Q: What is the target, and where does the binder sit on it?

A: It is TusB, a sulfurtransferase complex subunit from Halopseudomonas xinjiangensis. The binder, a nanobody, is modelled against a strand and its neighbouring helices and loops. What each sequence change does is inferred from prediction, so structures and outcomes alike are computed rather than measured.

Q: These are the sequences, numbered sequentially along each chain, with no antibody scheme.

Target: MSKHPDGTPAVLHLLRHAPLEGAAFGHCLRTLGAAHGVVLIEDAVYALNPGTSIYVSLAQLPATVSLYALDTDMIGRGVSLALPARITVIGYAELVQLCVEYDKVLSW

Starting binder: QVQLQESGGGLVQPGGSLRLSCAASGSIFHLYRLGWYRQPPGKQREWVATISAEGRTMYADSVKGRFAISRDNAKNTVYLQMNDLKPEDTAVYYCNAFRLRENSWGQGTQVTVSS

This is the structural model for those sequences.
Amino acid sequence: MSKHPDGTPAVLHLLRHAPLEGAAFGHCLRTLGAAHGVVLIEDAVYALNPGTSIYVSLAQLPATVSLYALDTDMIGRGVSLALPARITVIGYAELVQLCVEYDKVLSW
Amino acid sequence: QVQLQESGGGLVQPGGSLRLSCAASGSIFHLYRLGWYRQPPGKQREWVATISAEGRTMYADSVKGRFAISRDNAKNTVYLQMNDLKPEDTAVYYCNAFRLRENSWGQGTQVTVSS
Repeated sequence: MSKHPDGTPAVLHLLRHAPLEGAAFGHCLRTLGAAHGVVLIEDAVYALNPGTSIYVSLAQLPATVSLYALDTDMIGRGVSLALPARITVIGYAELVQLCVEYDKVLSW
Repeated sequence: QVQLQESGGGLVQPGGSLRLSCAASGSIFHLYRLGWYRQPPGKQREWVATISAEGRTMYADSVKGRFAISRDNAKNTVYLQMNDLKPEDTAVYYCNAFRLRENSWGQGTQVTVSS
């Protein structure tokens, strides 16, 4: 039996590659359910730069989808501060916590 | 969920300082990653600073060197010391607490930097 911390199945999606490197971003966003979370890590944090179609897609996600970005990857790549209001900036410890708390973790 | 209450906002001249406080409910405050975000007039909320449960701090480039986040686990309070304030720092400032899947926000406190 899968664990359901809030009574529904939950999937955490880890996006690691820059939006323009392939189709993974778009495919991931099209698979999202209401109980899902998305974590931007490594080059995926470049999606937070304004002027990309992916930035707009992230801003338009349903409010029930949780959206996170890893602080060290943002700082290390010089990604700064016109984040969509819905993004929560987390550290590695919180990433580990999320991976434990979600029913499934999918890497893209 | 933890309850969060910000205070310390107000009107200040450019170059001035303010200290924001955010009081939290509960007995597990020490386990939360804490943060400050701000929403400038007519703009989306943006990240300002975070402090981990272990005390590691990170800052947005626009505030680095001017702002300092700290926590006092004995008082269940996170602070934002804001120095050398500029008109672009004008915003509603929000306290955030994150743990596991809990993502809690305060109601906000207004900071106005007027020239």

Which residues meet?

A: Binder R33, in CDR1, reaches the target's acidic D71 and E94. Framework W47 and CDR2's M58 lie against target I75, and CDR3 covers target T88, I90 and the helix bearing Q97 and E101. Each mutant is compared with the parent, meaning the best design so far.

Q: Is F98N something I'd regret ordering, binding-wise?

A: Probably; predicted binding gets far worse. Binder F98, in CDR3, rests on target Y68, I90, E94 and L98, a largely nonpolar patch. The mutant has no reliable pose, so its contacts are unknown, but a small polar amide seems a poor cover for that surface.

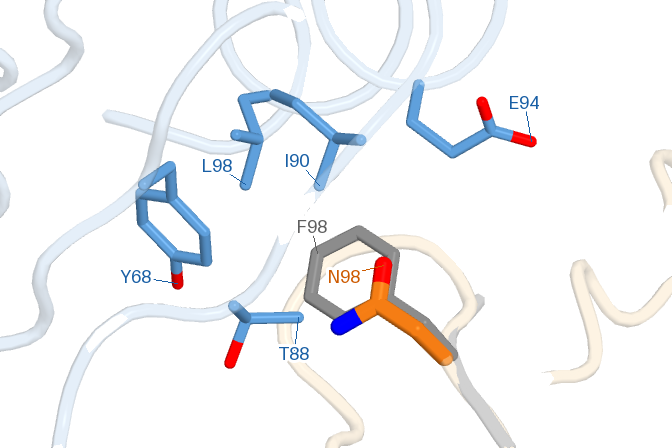
F98N laid onto the parent's pose, with the old side chain gray, the new one orange, and target Y68, T88, I90, E94 and L98 blue. The close-ups each come from a single predicted structure, whose polar contacts are dashed; only those that persist from model to model count as bonds in the text.

Q: Estimate whether F98Y/L100E improves, impairs or maintains binding.

A: It likely impairs it. The tyrosine touches target T88 but loses target L98. Binder L100, also in CDR3, lies against target Q97 and E101 and hydrogen-bonds to Q97 through its backbone. Glutamate gives that up and puts a negative charge near E101. Repulsion is plausible, though either edit could be responsible.

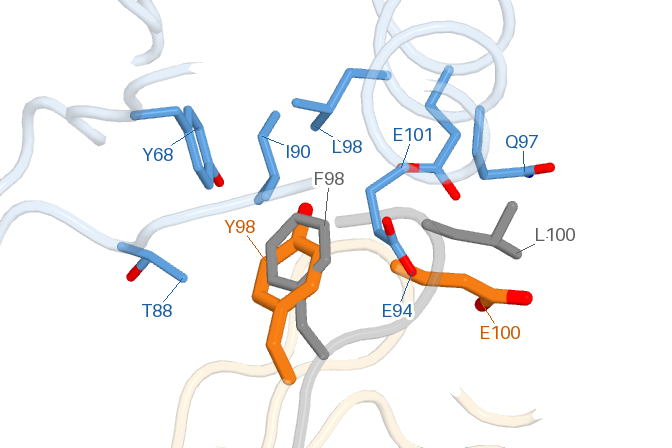
F98Y/L100E beside target Y68, T88, I90, E94, Q97, L98 and E101.

Q: How does F98Y alone compare with the parent in affinity?

A: It is predicted to fall short. The ring again trades target L98 for T88. Binder R101 picks up target L98, but binder L100 loses its backbone bond to Q97. So tyrosine is costly by itself, perhaps because its hydroxyl adds length and polarity at a greasy spot.

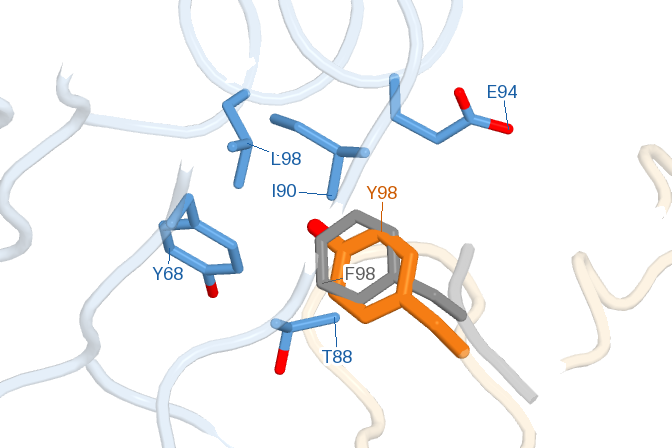
F98Y among target Y68, T88, I90, E94 and L98.

Q: Would R33Y/R99K make the binder better?

A: Probably not; predicted binding is worse. Binder R33 forms salt bridges with target D71 and E94 and a hydrogen bond to the V89 backbone. Tyrosine hydrogen-bonds to D71 and lies against I90, G91 and E94, but has no charge to offer. In CDR3, R99 only grazes target Q97, and lysine makes no lasting contact. The lost salt bridges are the likelier cause, though the edits are not separated.

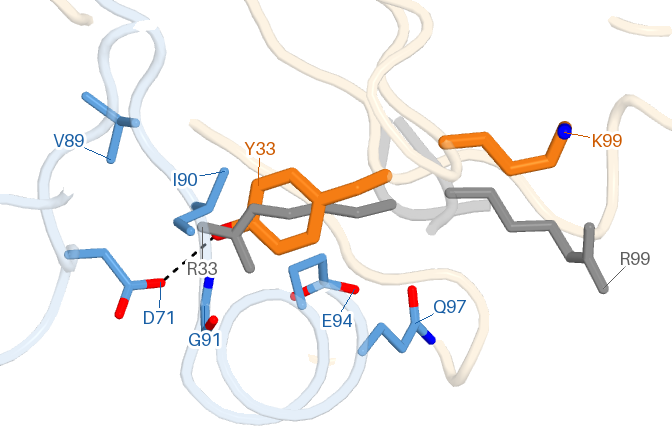
R33Y/R99K with target D71, V89, I90, G91, E94 and Q97.

Q: Does binding get worse or better with R33T/M58D?

A: Much worse, most likely, and the prediction settles on no pose. Threonine is too short and neutral to replace R33's salt bridges. Binder M58 lies on target D71, T72 and I75, so aspartate would swap a flexible nonpolar chain for an acid beside another acid. Either could hurt.

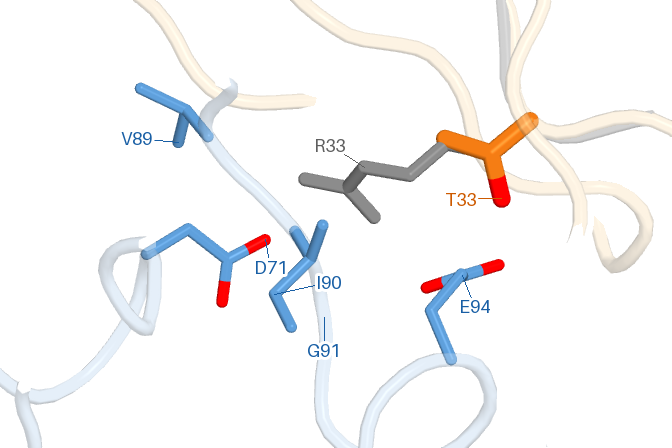
R33T laid onto the parent's pose, near target D71, V89, I90, G91 and E94.

Q: Would I regret ordering R101G/N103H?

A: Probably; predicted binding drops sharply. In the parent's CDR3, R101 lies against target E101 and Y102, while N103 hydrogen-bonds to target T88. Glycine removes a long cationic side chain and loosens the loop, and histidine changes the hydrogen-bonding geometry. With no dependable pose, the blame cannot be divided.

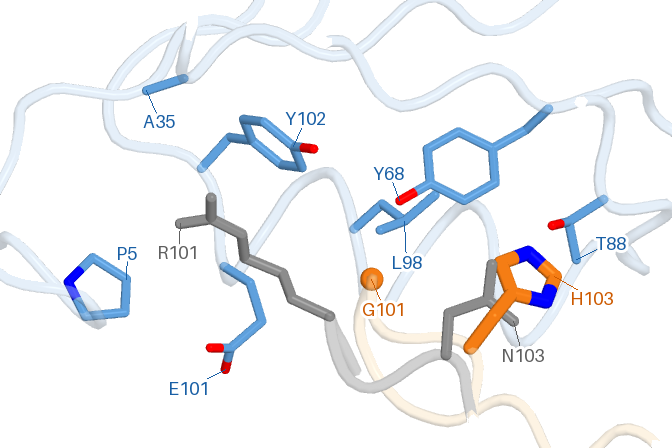
R101G/N103H laid onto the parent's pose, with target P5, A35, Y68, T88, L98, E101 and Y102.

Q: What is your estimate for R33G/L100V?

A: It likely impairs binding. Glycine loses both salt bridges, leaving a backbone hydrogen bond to target E94. Valine still touches target Q97 and E101, without leucine's backbone bond. The pose shifts too: binder Y37 leaves the target's V89 backbone for A85, and binder W47 moves from I75 to L83. This fits R33 acting as an anchor, although valine may contribute.

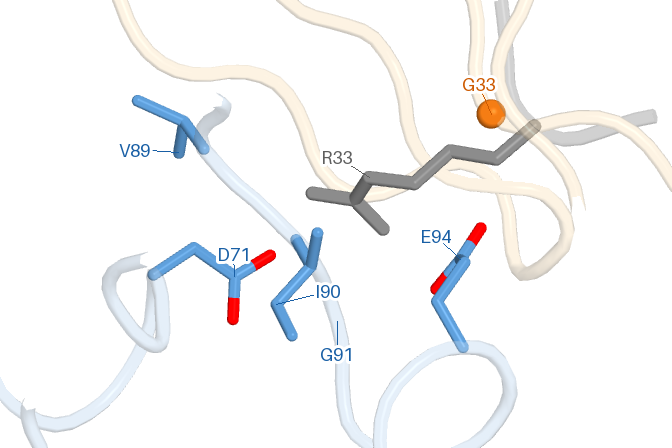
R33G near target D71, V89, I90, G91 and E94.

Q: How does F98L measure up to the parent in affinity?

A: It is predicted to outperform it, and becomes the new parent. Leucine keeps the contacts with target I90 and E94 while giving up target Y68 and L98. Binder R101 gains a hydrogen bond to the target's A35 backbone. A smaller side chain that stays nonpolar may let the loop settle better, even while touching less.

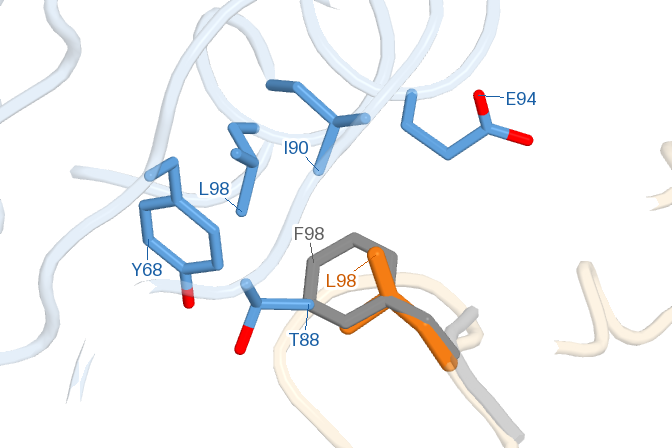
F98L among target Y68, T88, I90, E94 and L98.

Q: Would Y59R/L98T improve the binder?

A: Probably not; predicted binding is far worse, with no trustworthy pose. Binder Y59, in CDR2, only brushes target I75, whereas binder L98 sits on I90 and E94. Short, polar threonine recalls the asparagine at this position, though the new arginine could also be at fault.

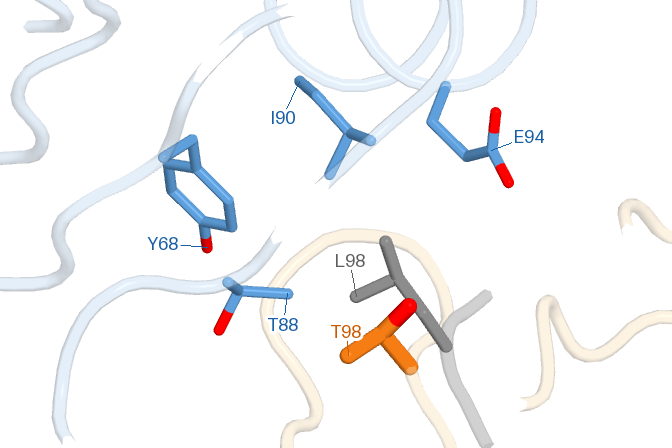
L98T laid onto the parent's pose, near target Y68, T88, I90 and E94.

Q: Does L100Y make binding worse or better?

A: Better, most likely, so it is carried forward. In this parent, binder L100 touches target Q97 and E101 but has lost its backbone bond to Q97. Tyrosine keeps both contacts and restores the bond, and its broad ring may suit lying along those long polar side chains. The gain comes despite binder R45 and W47 losing touch with target A85 and M74, respectively.

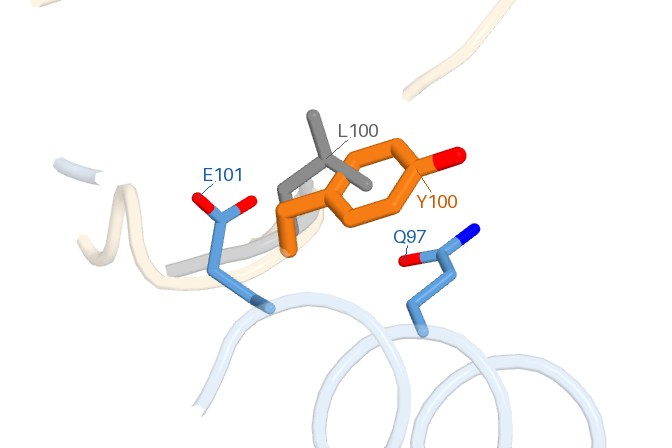
L100Y against target Q97 and E101.

Q: Is R99K/E102K an order I'd regret?

A: Probably; binding is expected to weaken. Binder R99 hardly reaches target Q97, binder E102 has no stable contact, and neither lysine finds one. Yet the pose moves, and binder R33 loses both salt bridges and its contact with target I90. The edited residues' own contacts don't explain this; a change in CDR3's shape might.

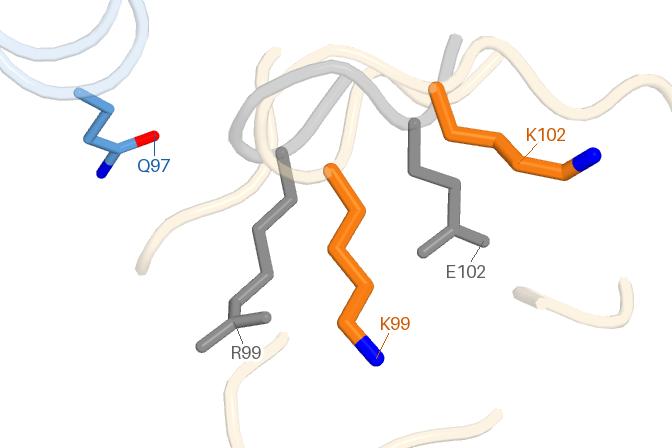
R99K/E102K with target Q97.

Q: Estimate the effect of Y100S on binding.

A: It likely impairs it. Serine keeps the backbone bond to target Q97 but loses the ring's contacts with Q97 and E101, and binder A60 comes away from target L81. In this pose, the backbone bond apparently cannot stand in for the ring.

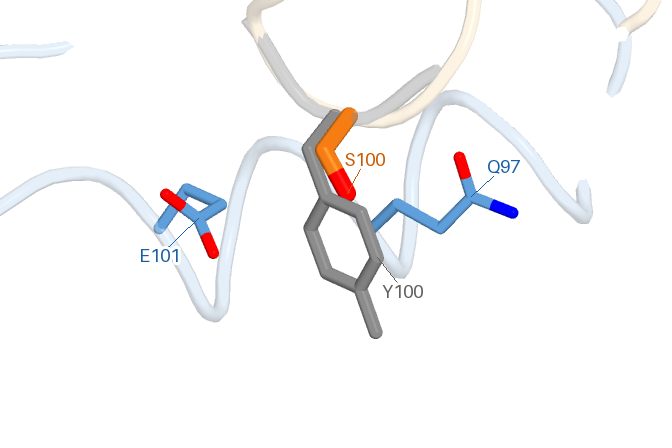
Y100S beside target Q97 and E101.

Q: How does the reversal L98F compare with the parent in affinity?

A: It is predicted to fall short. Phenylalanine adds target Y68, T88 and L98 to leucine's contacts. However, binder R101 loses its bond to the A35 backbone, and binder E46 and A60 lose target L81. Leucine is thus preferred in two backgrounds, suggesting that the ring's local contacts cost fit elsewhere.

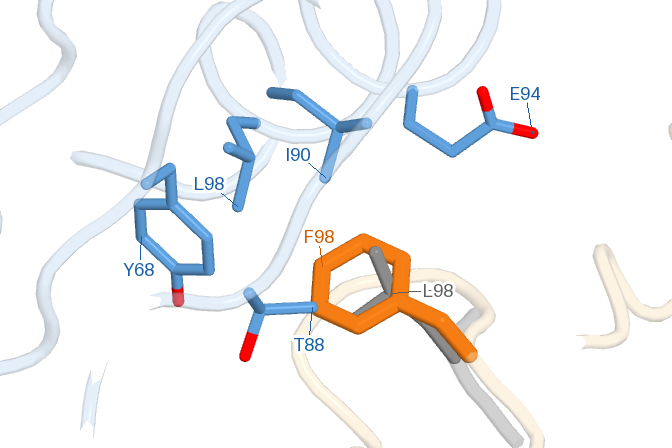
L98F among target Y68, T88, I90, E94 and L98.

Q: Would Y100G/N103R make the binder better?

A: Probably, yes; predicted binding improves, and this becomes the parent. Glycine drops the bond to target Q97 and only skims the helix. Arginine keeps asparagine's hydrogen bond to target T88, lies against that residue and reaches the A85 backbone. The pose shifts: binder R45 moves its backbone pairing from target L83 to A85, and binder R33 and Y37 release the V89 backbone.

Q: Why would glycine be acceptable where serine is not?

A: Arginine's reach may make up for the missing ring, or glycine's flexibility may allow the new pose. Neither edit appears alone, so the credit belongs to the pair.

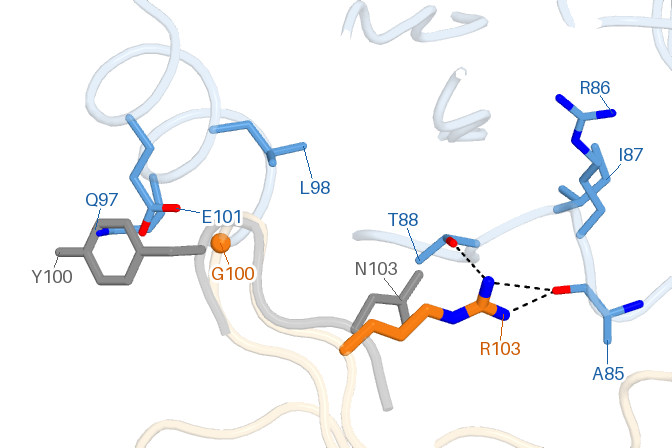
Y100G/N103R with target A85, R86, I87, T88, Q97, L98 and E101.

Q: Does binding get worse or better with R103D?

A: Far worse, most likely, and no convincing pose emerges. Binder R103 hydrogen-bonds to target T88 and the A85 backbone. Aspartate is much shorter and cannot donate a hydrogen bond to a backbone carbonyl. Since asparagine is workable here in earlier parents, charge or the missing donor probably matters beyond length.

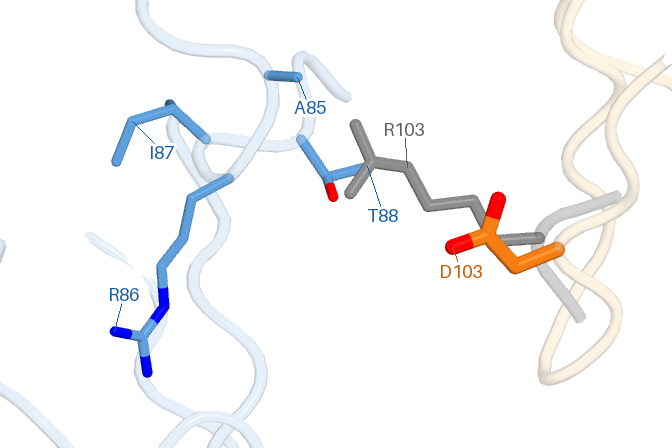
R103D laid onto the parent's pose, near target A85, R86, I87 and T88.

Q: Would I regret ordering R99E?

A: Probably; predicted binding gets far worse, and the pose becomes uncertain. Binder R99 makes only glancing contact with target Q97 and E101, too little to explain the drop. Reversing its charge near an acidic helix may cause repulsion, or may disturb CDR3 itself.

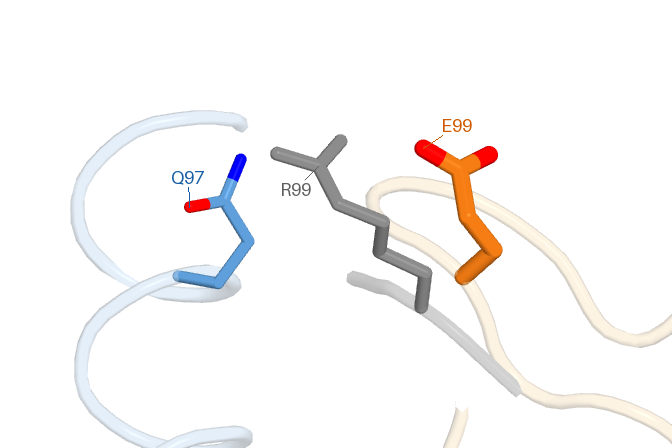
R99E laid onto the parent's pose, near target Q97.

Q: Which design is best overall?

A: The one carrying F98L/L100G/N103R relative to the start. Its predicted binding is far better than the starting binder's, with a confidently modelled interface.

Its sequence: QVQLQESGGGLVQPGGSLRLSCAASGSIFHLYRLGWYRQPPGKQREWVATISAEGRTMYADSVKGRFAISRDNAKNTVYLQMNDLKPEDTAVYYCNALRGRERSWGQGTQVTVSS

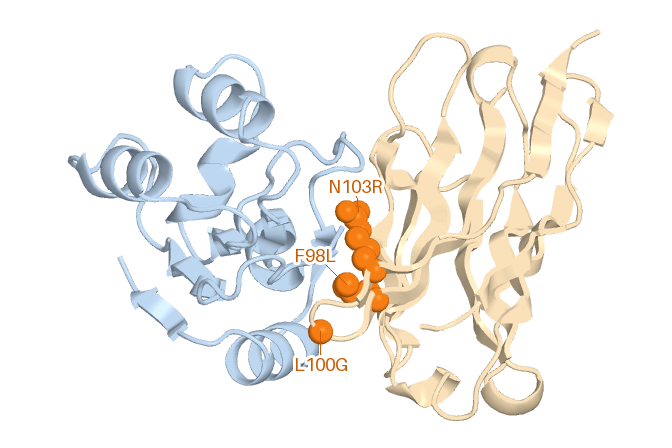
The whole final complex, with the target pale blue, the binder pale orange and side chains that differ from the start as orange spheres.

Q: What does this target want from a binder?

A: The predictions favor positive charge facing its acids. Binder R33 bridges target D71 and E94, R56 also pairs with D71, and R101 lies against target E101 and Y102. At binder position 103 they favor a hydrogen-bond donor for target T88, with arginine also reaching the A85 backbone.

Binder position 98 does best with a medium nonpolar side chain, leucine, which ends up on target T88. At position 100, tyrosine is favored in the earlier pose, and glycine works alongside R103. Binder Y37, R45, W47, M58 and D61 complete the interface, largely along target L81 to A85, with M58 also covering M74 and I75.

The predictions disfavor polar or aromatic residues at binder position 98, serine in place of tyrosine at 100, and acids at 99 or 103. Every mutant that replaces R33, M58 or R101 also fares worse, though always with a second edit present.